# Mutating a minibinder against a Streptomyces protein

The target is a peptidoglycan-binding domain-containing protein from Streptomyces.

Target sequence: MPNHARFRALATAVATVSLIGGTMTVAPAALASAASVQTYSCPYYSSNGREYAGHYSGNTVVPSTTSVSDGGIEAQCLLKFVNRDPGPIDGIFGSNSQRAMAQAQHDINIWYGTHLTEDGLPGPATWPKFRKWVYDVMVA

Starting binder sequence: MTAEERKAEIREMIEALEEIRELSPEDAAQIERDIESFRKALKQDDEKLRLYHEKAERKLERYARRAA

Predicted complex (target, then binder):
Amino acid sequence: MPNHARFRALATAVATVSLIGGTMTVAPAALASAASVQTYSCPYYSSNGREYAGHYSGNTVVPSTTSVSDGGIEAQCLLKFVNRDPGPIDGIFGSNSQRAMAQAQHDINIWYGTHLTEDGLPGPATWPKFRKWVYDVMVA
Amino acid sequence: MTAEERKAEIREMIEALEEIRELSPEDAAQIERDIESFRKALKQDDEKLRLYHEKAERKLERYARRAA
């Protein structure tokens, strides 16, 4: 909800006003800008039976849980694609993203009979299966 | 939703896919493979059935949109 409509004239003014002779338009203090949340697009593509989201950063690095990262955006995009709600696509792999990833890891284990740790954090074991699973259930 | 309800819905989706298969020659071979996959899914345990039900919904939506 980051837009941006910060263009209204606004003001709060304080003034001591004689009510007999004056009209004061008290402008309120400038409205605080709504905080903008940067979100990213998900330009999906398939390659060799795996799905990608245009923010590829390898298959070994666990996304940061506190900072924007390409791996965070990539995983969030893929989770959105497979209808596991990661929260906003903001690149910060927070609690909503981790919950969605744990659900995905569980479903991957059911689908392939694998034993991924279902901790909500995609590492070297999760990434390849995750890309393949997203391809297999959404594209193939 | 119960497993029996999921199976009933998958059977209905298979029937819908059979209709689209007849109307969409370019997709017919893939639809036929998908139908066979969903028929096999009716024999799976409840967790795997849930995932196949989800996939069947997506496939039906895609083929229906392409045929529209």

All structures and binding outcomes here are computed predictions, not measurements.

## 1. E47Y/R50W/Y52F/K55F

All four mutations lie in binder helix 3. Glu47 hydrogen-bonds to target His106 and touches Ile110, while Arg50 forms a salt bridge with target Asp107. Tyr52 rests on target Trp111, and Lys55 lies along Trp111 and Val137 while bonding to the Asp136 backbone.

If these mutations are introduced, the predicted verdict for binding is severe impairment, so the starting design stays. Tyr47 bonds to target Gln103 and Asp107, Phe52 keeps Trp111, and Phe55 enters a hydrophobic patch that includes target Val82 and Trp133. However, Trp50 only grazes target Arg84, and the salt bridge and backbone bond are gone. The added aromatic contact apparently cannot replace these polar interactions.

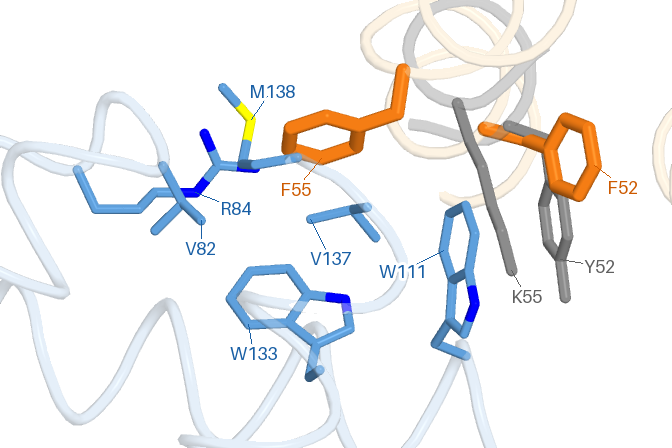
K55F and Y52F near target Val82, Trp111, Trp133 and Val137, with old side chains in gray, new ones in orange and target residues in blue. These views use one predicted model apiece and draw its polar contacts as dashes; a bond that most other predictions lack is treated as absent in the text.

## 2. E61R

Glu61, in binder helix 3, has no lasting contact with the target.

The predicted outcome is a destabilized complex, and the mutation is dropped. Arg61 makes no lasting contact either, so the contacts do not explain this result.

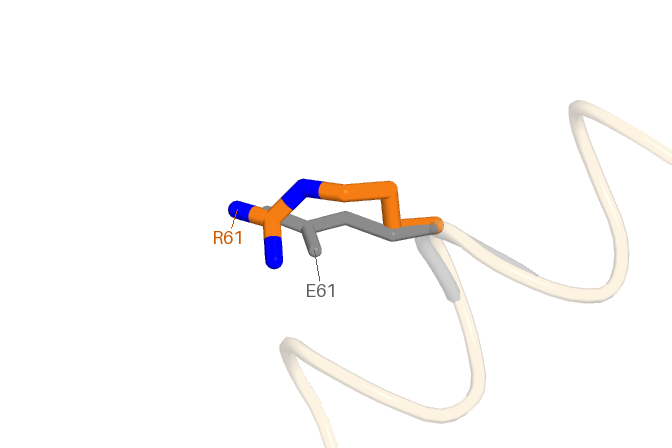
E61R, with no target residue close enough to be drawn.

## 3. S37E/E57Q/R58I/R62E

Binder Ser37, in helix 2, and Glu57, in helix 3, have no steady partners. Further along helix 3, Arg58 leans on target Met138, and Arg62 touches target Val139 and bonds to the backbone of both.

Following these mutations, the modelled complex is more stable, and this mutant becomes the best design so far. Ile58 retains Met138, Glu37 brushes target Trp111, and Gln57 and Glu62 engage nothing consistently. Isoleucine is a plausible hydrophobic partner for methionine, but no single mutation can be credited.

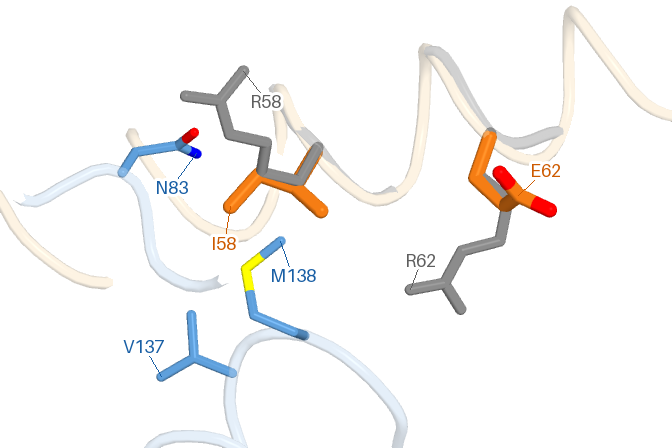
R58I and R62E near target Asn83, Val137 and Met138.

## 4. I20L/K48M/L51I/I58R

Ile20, in binder helix 1, has no steady contact at this stage. In helix 3, Lys48 touches target Ile110, Leu51 sits against target Asp107, Ile110 and Trp111, and Ile58 meets target Met138.

With these changes, the expected verdict is severe impairment, and none is kept. The binder cannot be placed reliably, so new contacts are unknown. One suspect is L51I: isoleucine branches nearer the backbone than leucine and may fit this central site poorly.

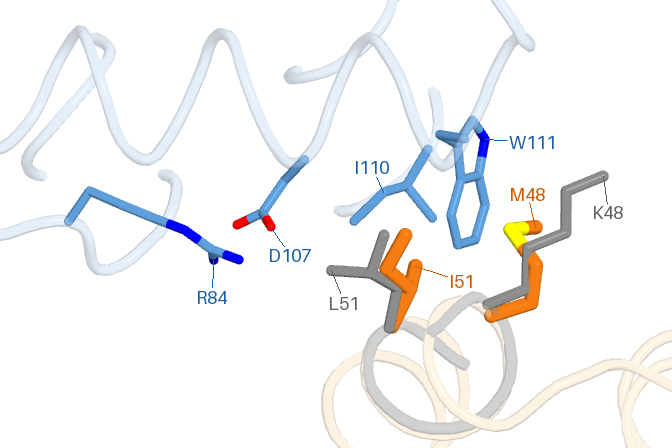
L51I and K48M beside target Asp107, Ile110 and Trp111.

## 5. E62Q

Glu62, late in binder helix 3, has no steady partner on the target.

The computed outcome is a stabilized complex, making this the best design so far. Gln62 bonds to the backbone of target Met138, probably because its amide can donate a hydrogen bond to a carbonyl, which a carboxylate cannot. The original arginine also bonded here. Contacts appear in binder helix 1 too, with Glu9 meeting target Asn3 and Glu12 meeting target His4.

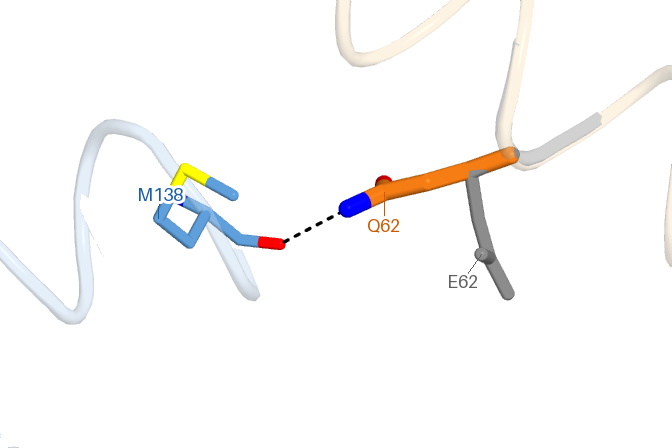
E62Q beside target Met138.

## 6. Y52I

Tyr52, in binder helix 3, rests against target Trp111.

Following Y52I, the complex is predicted to be less stable, so tyrosine stays. Ile52 still touches Trp111, which suggests that hydrophobic contact alone does not reproduce what tyrosine provides.

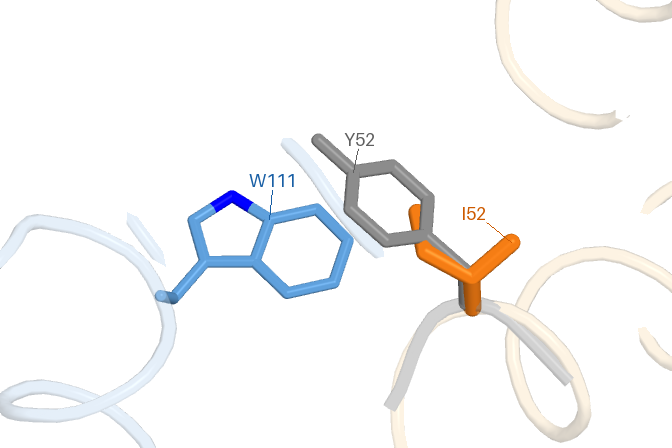
Y52I beside target Trp111.

## 7. Y52F

Binder Tyr52, the neighbor of target Trp111, now keeps its ring and loses only its hydroxyl.

If Y52F is introduced, the predicted verdict is impairment, and tyrosine is again retained. Phe52 also touches Trp111. The hydroxyl therefore seems to matter, although no hydrogen bond to the target accounts for it.

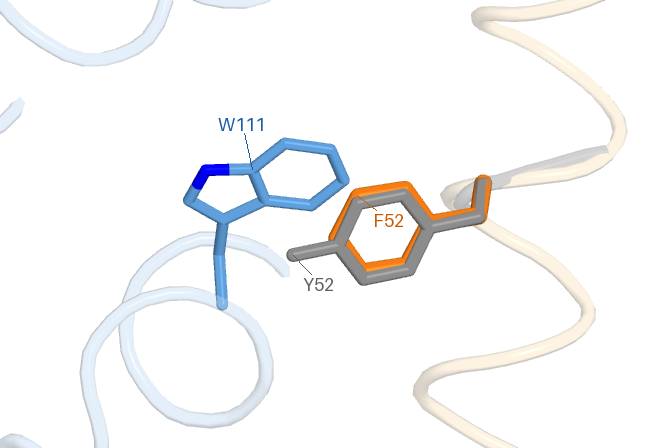
Y52F beside target Trp111.

## 8. E12D/E15R/Y52M/A67E

In binder helix 1, Glu12 bonds to target His4 and touches Phe7, while Glu15 forms a salt bridge with target Arg8. In helix 3, Tyr52 meets target Trp111 and Ala67 meets target Val14.

The modelled outcome is destabilization, and the set is discarded. Met52 keeps Trp111, but the other new residues lose their partners. The binder shifts: its Glu47 regains a bond to target His106, while its Glu9 leaves target Asn3 and Arg6. Placing arginine opposite Arg8 and a charge beside Val14 may both hurt, as may losing Tyr52.

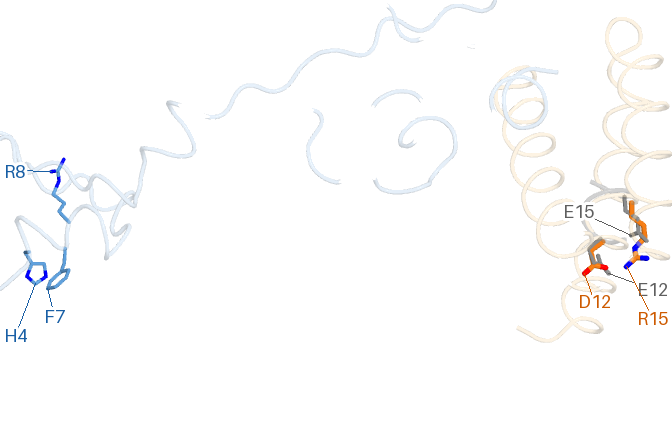
E12D and E15R near target His4, Phe7 and Arg8.

## 9. K55Q

Lys55, in binder helix 3, runs along target Trp111 and Val137 and bonds to the Asp136 backbone.

Following K55Q, the computed complex is much less stable, so lysine stays. Gln55 retains only Trp111. Lysine probably suits this site because its long hydrocarbon stem covers nonpolar surface while its amine reaches the backbone. Phenylalanine, in mutant 1, also lacked that bond.

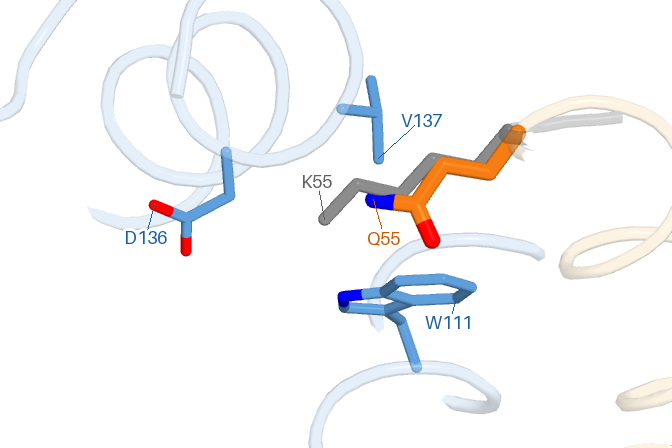
K55Q near target Trp111, Asp136 and Val137.

## 10. E9N/A16S

Both positions lie in binder helix 1 and touch target Phe7. Glu9 also bonds to target Asn3 and forms a salt bridge with Arg6.

For this pair, the expected verdict is impairment, and neither is kept. Asn9 and Ser16 make no steady contacts, the binder shifts, and its Glu12 and Met13 come away from Phe7. A looser helix 1 interface may contribute, but the two mutations cannot be separated.

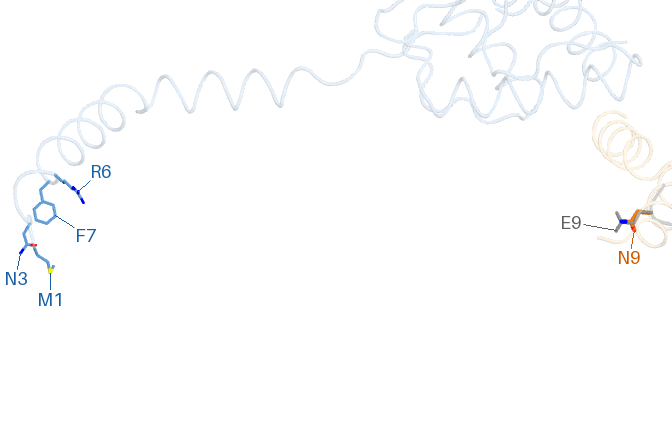
E9N near target Asn3, Arg6 and Phe7.

## 11. E12Q/Q62E

Glu12, in binder helix 1, contacts target His4 and Phe7. Gln62, in helix 3, bonds to the backbone of target Met138.

The predicted outcome is strong destabilization, so both mutations are dropped. Neither new residue holds a partner, the binder moves, and its Glu9 loses target Asn3 and Arg6. Q62E undoes the gain of mutant 5 and probably explains part of the loss; the share due to E12Q is unclear.

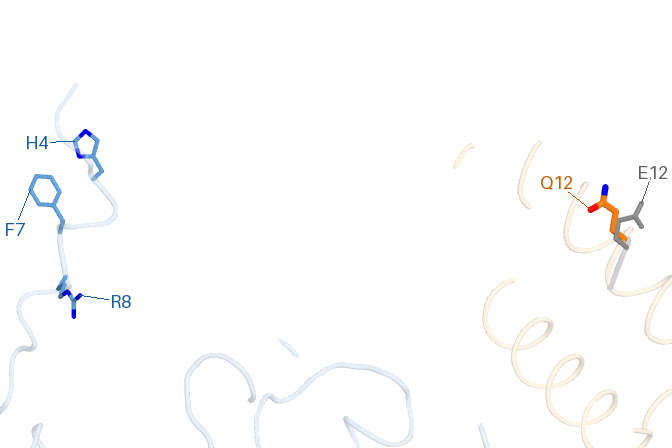
E12Q near target His4, Phe7 and Arg8.

## 12. E37S/L51I/Y52F/E54D

Glu37, in binder helix 2, grazes target Trp111. In helix 3, Leu51 meets target Asp107, Ile110 and Trp111, Tyr52 meets Trp111, and Glu54 forms a salt bridge with target Arg84.

Following these mutations, the complex is predicted to be far less stable, and none is carried forward. No reliable binding arrangement emerges, as in the other mutant containing L51I. Y52F is already unfavorable alone, and the shorter Asp54 might struggle to reach Arg84.

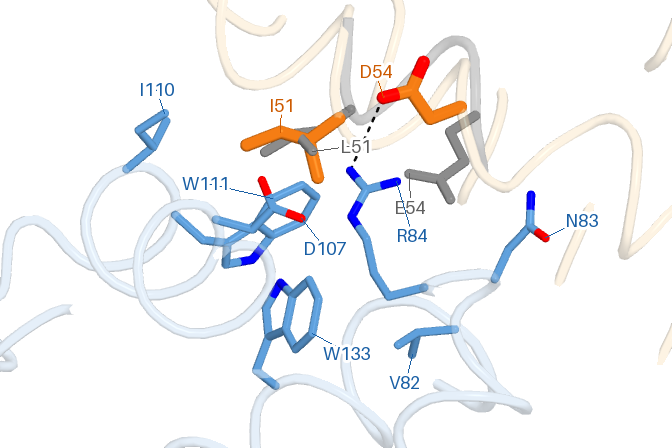
L51I and E54D near target Arg84, Asp107, Ile110 and Trp111.

## 13. Q30K/D34N

Both positions lie in binder helix 2. Gln30 only brushes target Val139 and Ala140, and Asp34 has no steady contact.

If this pair is introduced, the predicted verdict is improvement, giving a new best design so far. Lys30 bonds to the Val139 backbone and rests on Ala140, while Asn34 bonds to the Ala140 backbone. Binder Lys59 also gains a backbone bond to Val139. The modelled target chain ends here, so adding hydrogen-bond donors and removing a negative charge probably suits its exposed oxygens.

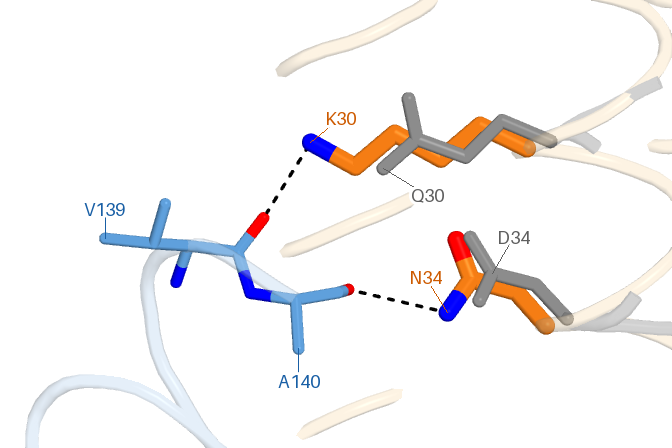
Q30K and D34N beside target Val139 and Ala140.

## 14. N34V/I58Y

Asn34, in binder helix 2, bonds to the backbone of target Ala140. Ile58, in helix 3, touches target Met138.

The computed outcome is a destabilized complex, and the pair is set aside. Tyr58 keeps Met138, reaches target Val137 and bonds to target Asn83. However, Val34 has no side-chain donor and loses its contact, and binder Lys30 also lets go of the target. Losing this hold on the chain end likely outweighs the tyrosine's new contacts.

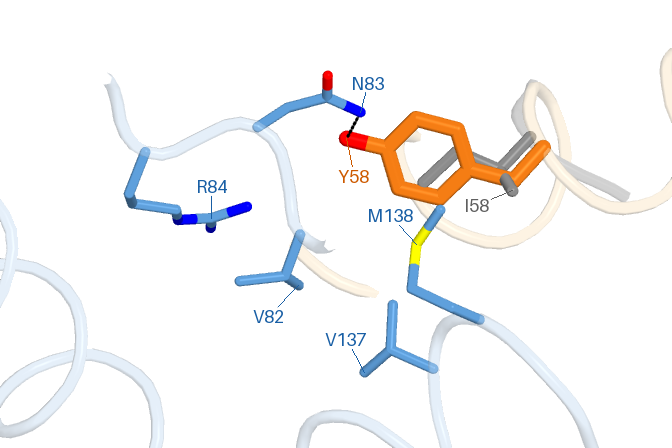
I58Y near target Asn83, Val137 and Met138.

## 15. E12S

In the best design so far, Glu12 of binder helix 1 lies against target Asn3, His4 and Phe7.

Following E12S, the modelled complex is about equally stable, and glutamate is retained. Ser12 has no steady partner, binder Glu9 loses its salt bridge to target Arg6, and binder Met13 and Leu60 leave Phe7. These contacts apparently add little here, which cautions against blaming position 12 for the earlier losses.

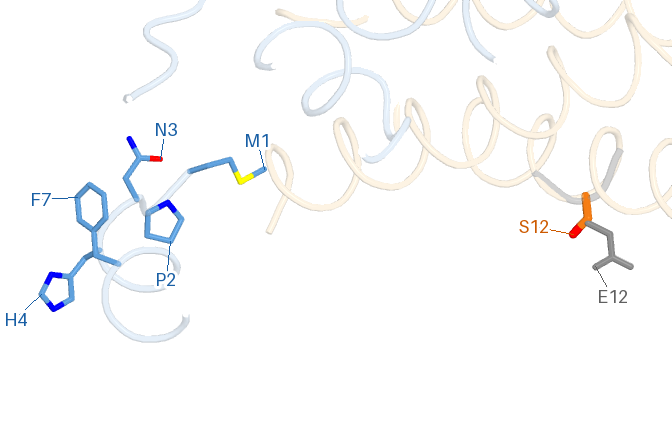
E12S near target Asn3, His4 and Phe7.

## 16. E9Y/M13I/E19D/A68M

In binder helix 1, Glu9 engages target Asn3, Arg6 and Phe7, Met13 touches Phe7, and Glu19 forms a salt bridge with target Arg8. Ala68, the binder's last residue, has no steady contact.

With these mutations, the expected verdict is essentially no change, and they are not adopted. None of the new residues holds a contact, the binder shifts, and its Glu12 and Leu60 leave Phe7. Again, contacts with the start of the target chain seem dispensable in this design.

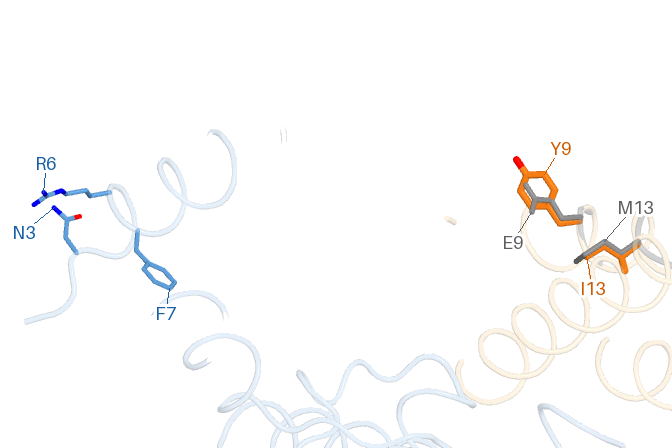
E9Y and M13I near target Asn3, Arg6 and Phe7.

## What the predictions favor

The best design overall is mutant 13, which differs from the start by Q30K/D34N/S37E/E57Q/R58I/R62Q. Its predicted binding is far better than the starting design's, and its interface is modelled with confidence.

Final binder sequence: MTAEERKAEIREMIEALEEIRELSPEDAAKIERNIEEFRKALKQDDEKLRLYHEKAQIKLEQYARRAA

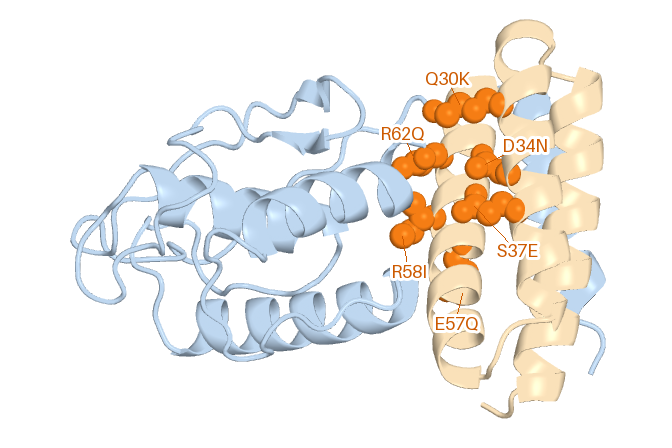
The whole final complex, with the target in pale blue, the binder in pale orange and side chains that differ from the start as orange spheres.

The predictions favor an interface centered on binder helix 3, facing target Ile110 and Trp111. The clearest preferences are Lys55, which combines nonpolar contact with a bond to the target's Asp136 backbone, and Tyr52, which outperforms both isoleucine and phenylalanine. Binder Leu51, Ile58 against target Met138, and the salt bridges from binder Arg50 to target Asp107 and binder Glu54 to target Arg84 also look worth keeping, though none was tested alone.

Around target Met138 to Ala140, the predictions favor side chains that donate hydrogen bonds to the backbone, as binder Lys30, Asn34, Lys59 and Gln62 do. Contacts between binder helix 1 and the start of the target chain appear less important, since several can be lost with little predicted cost.

The changes to avoid, on this computed evidence, are glutamate at binder position 62, replacing Tyr52 or Lys55, the unexplained E61R and, less certainly, isoleucine at position 51. Trading an established hydrogen bond for more aromatic contact also fares poorly in the combinations tried.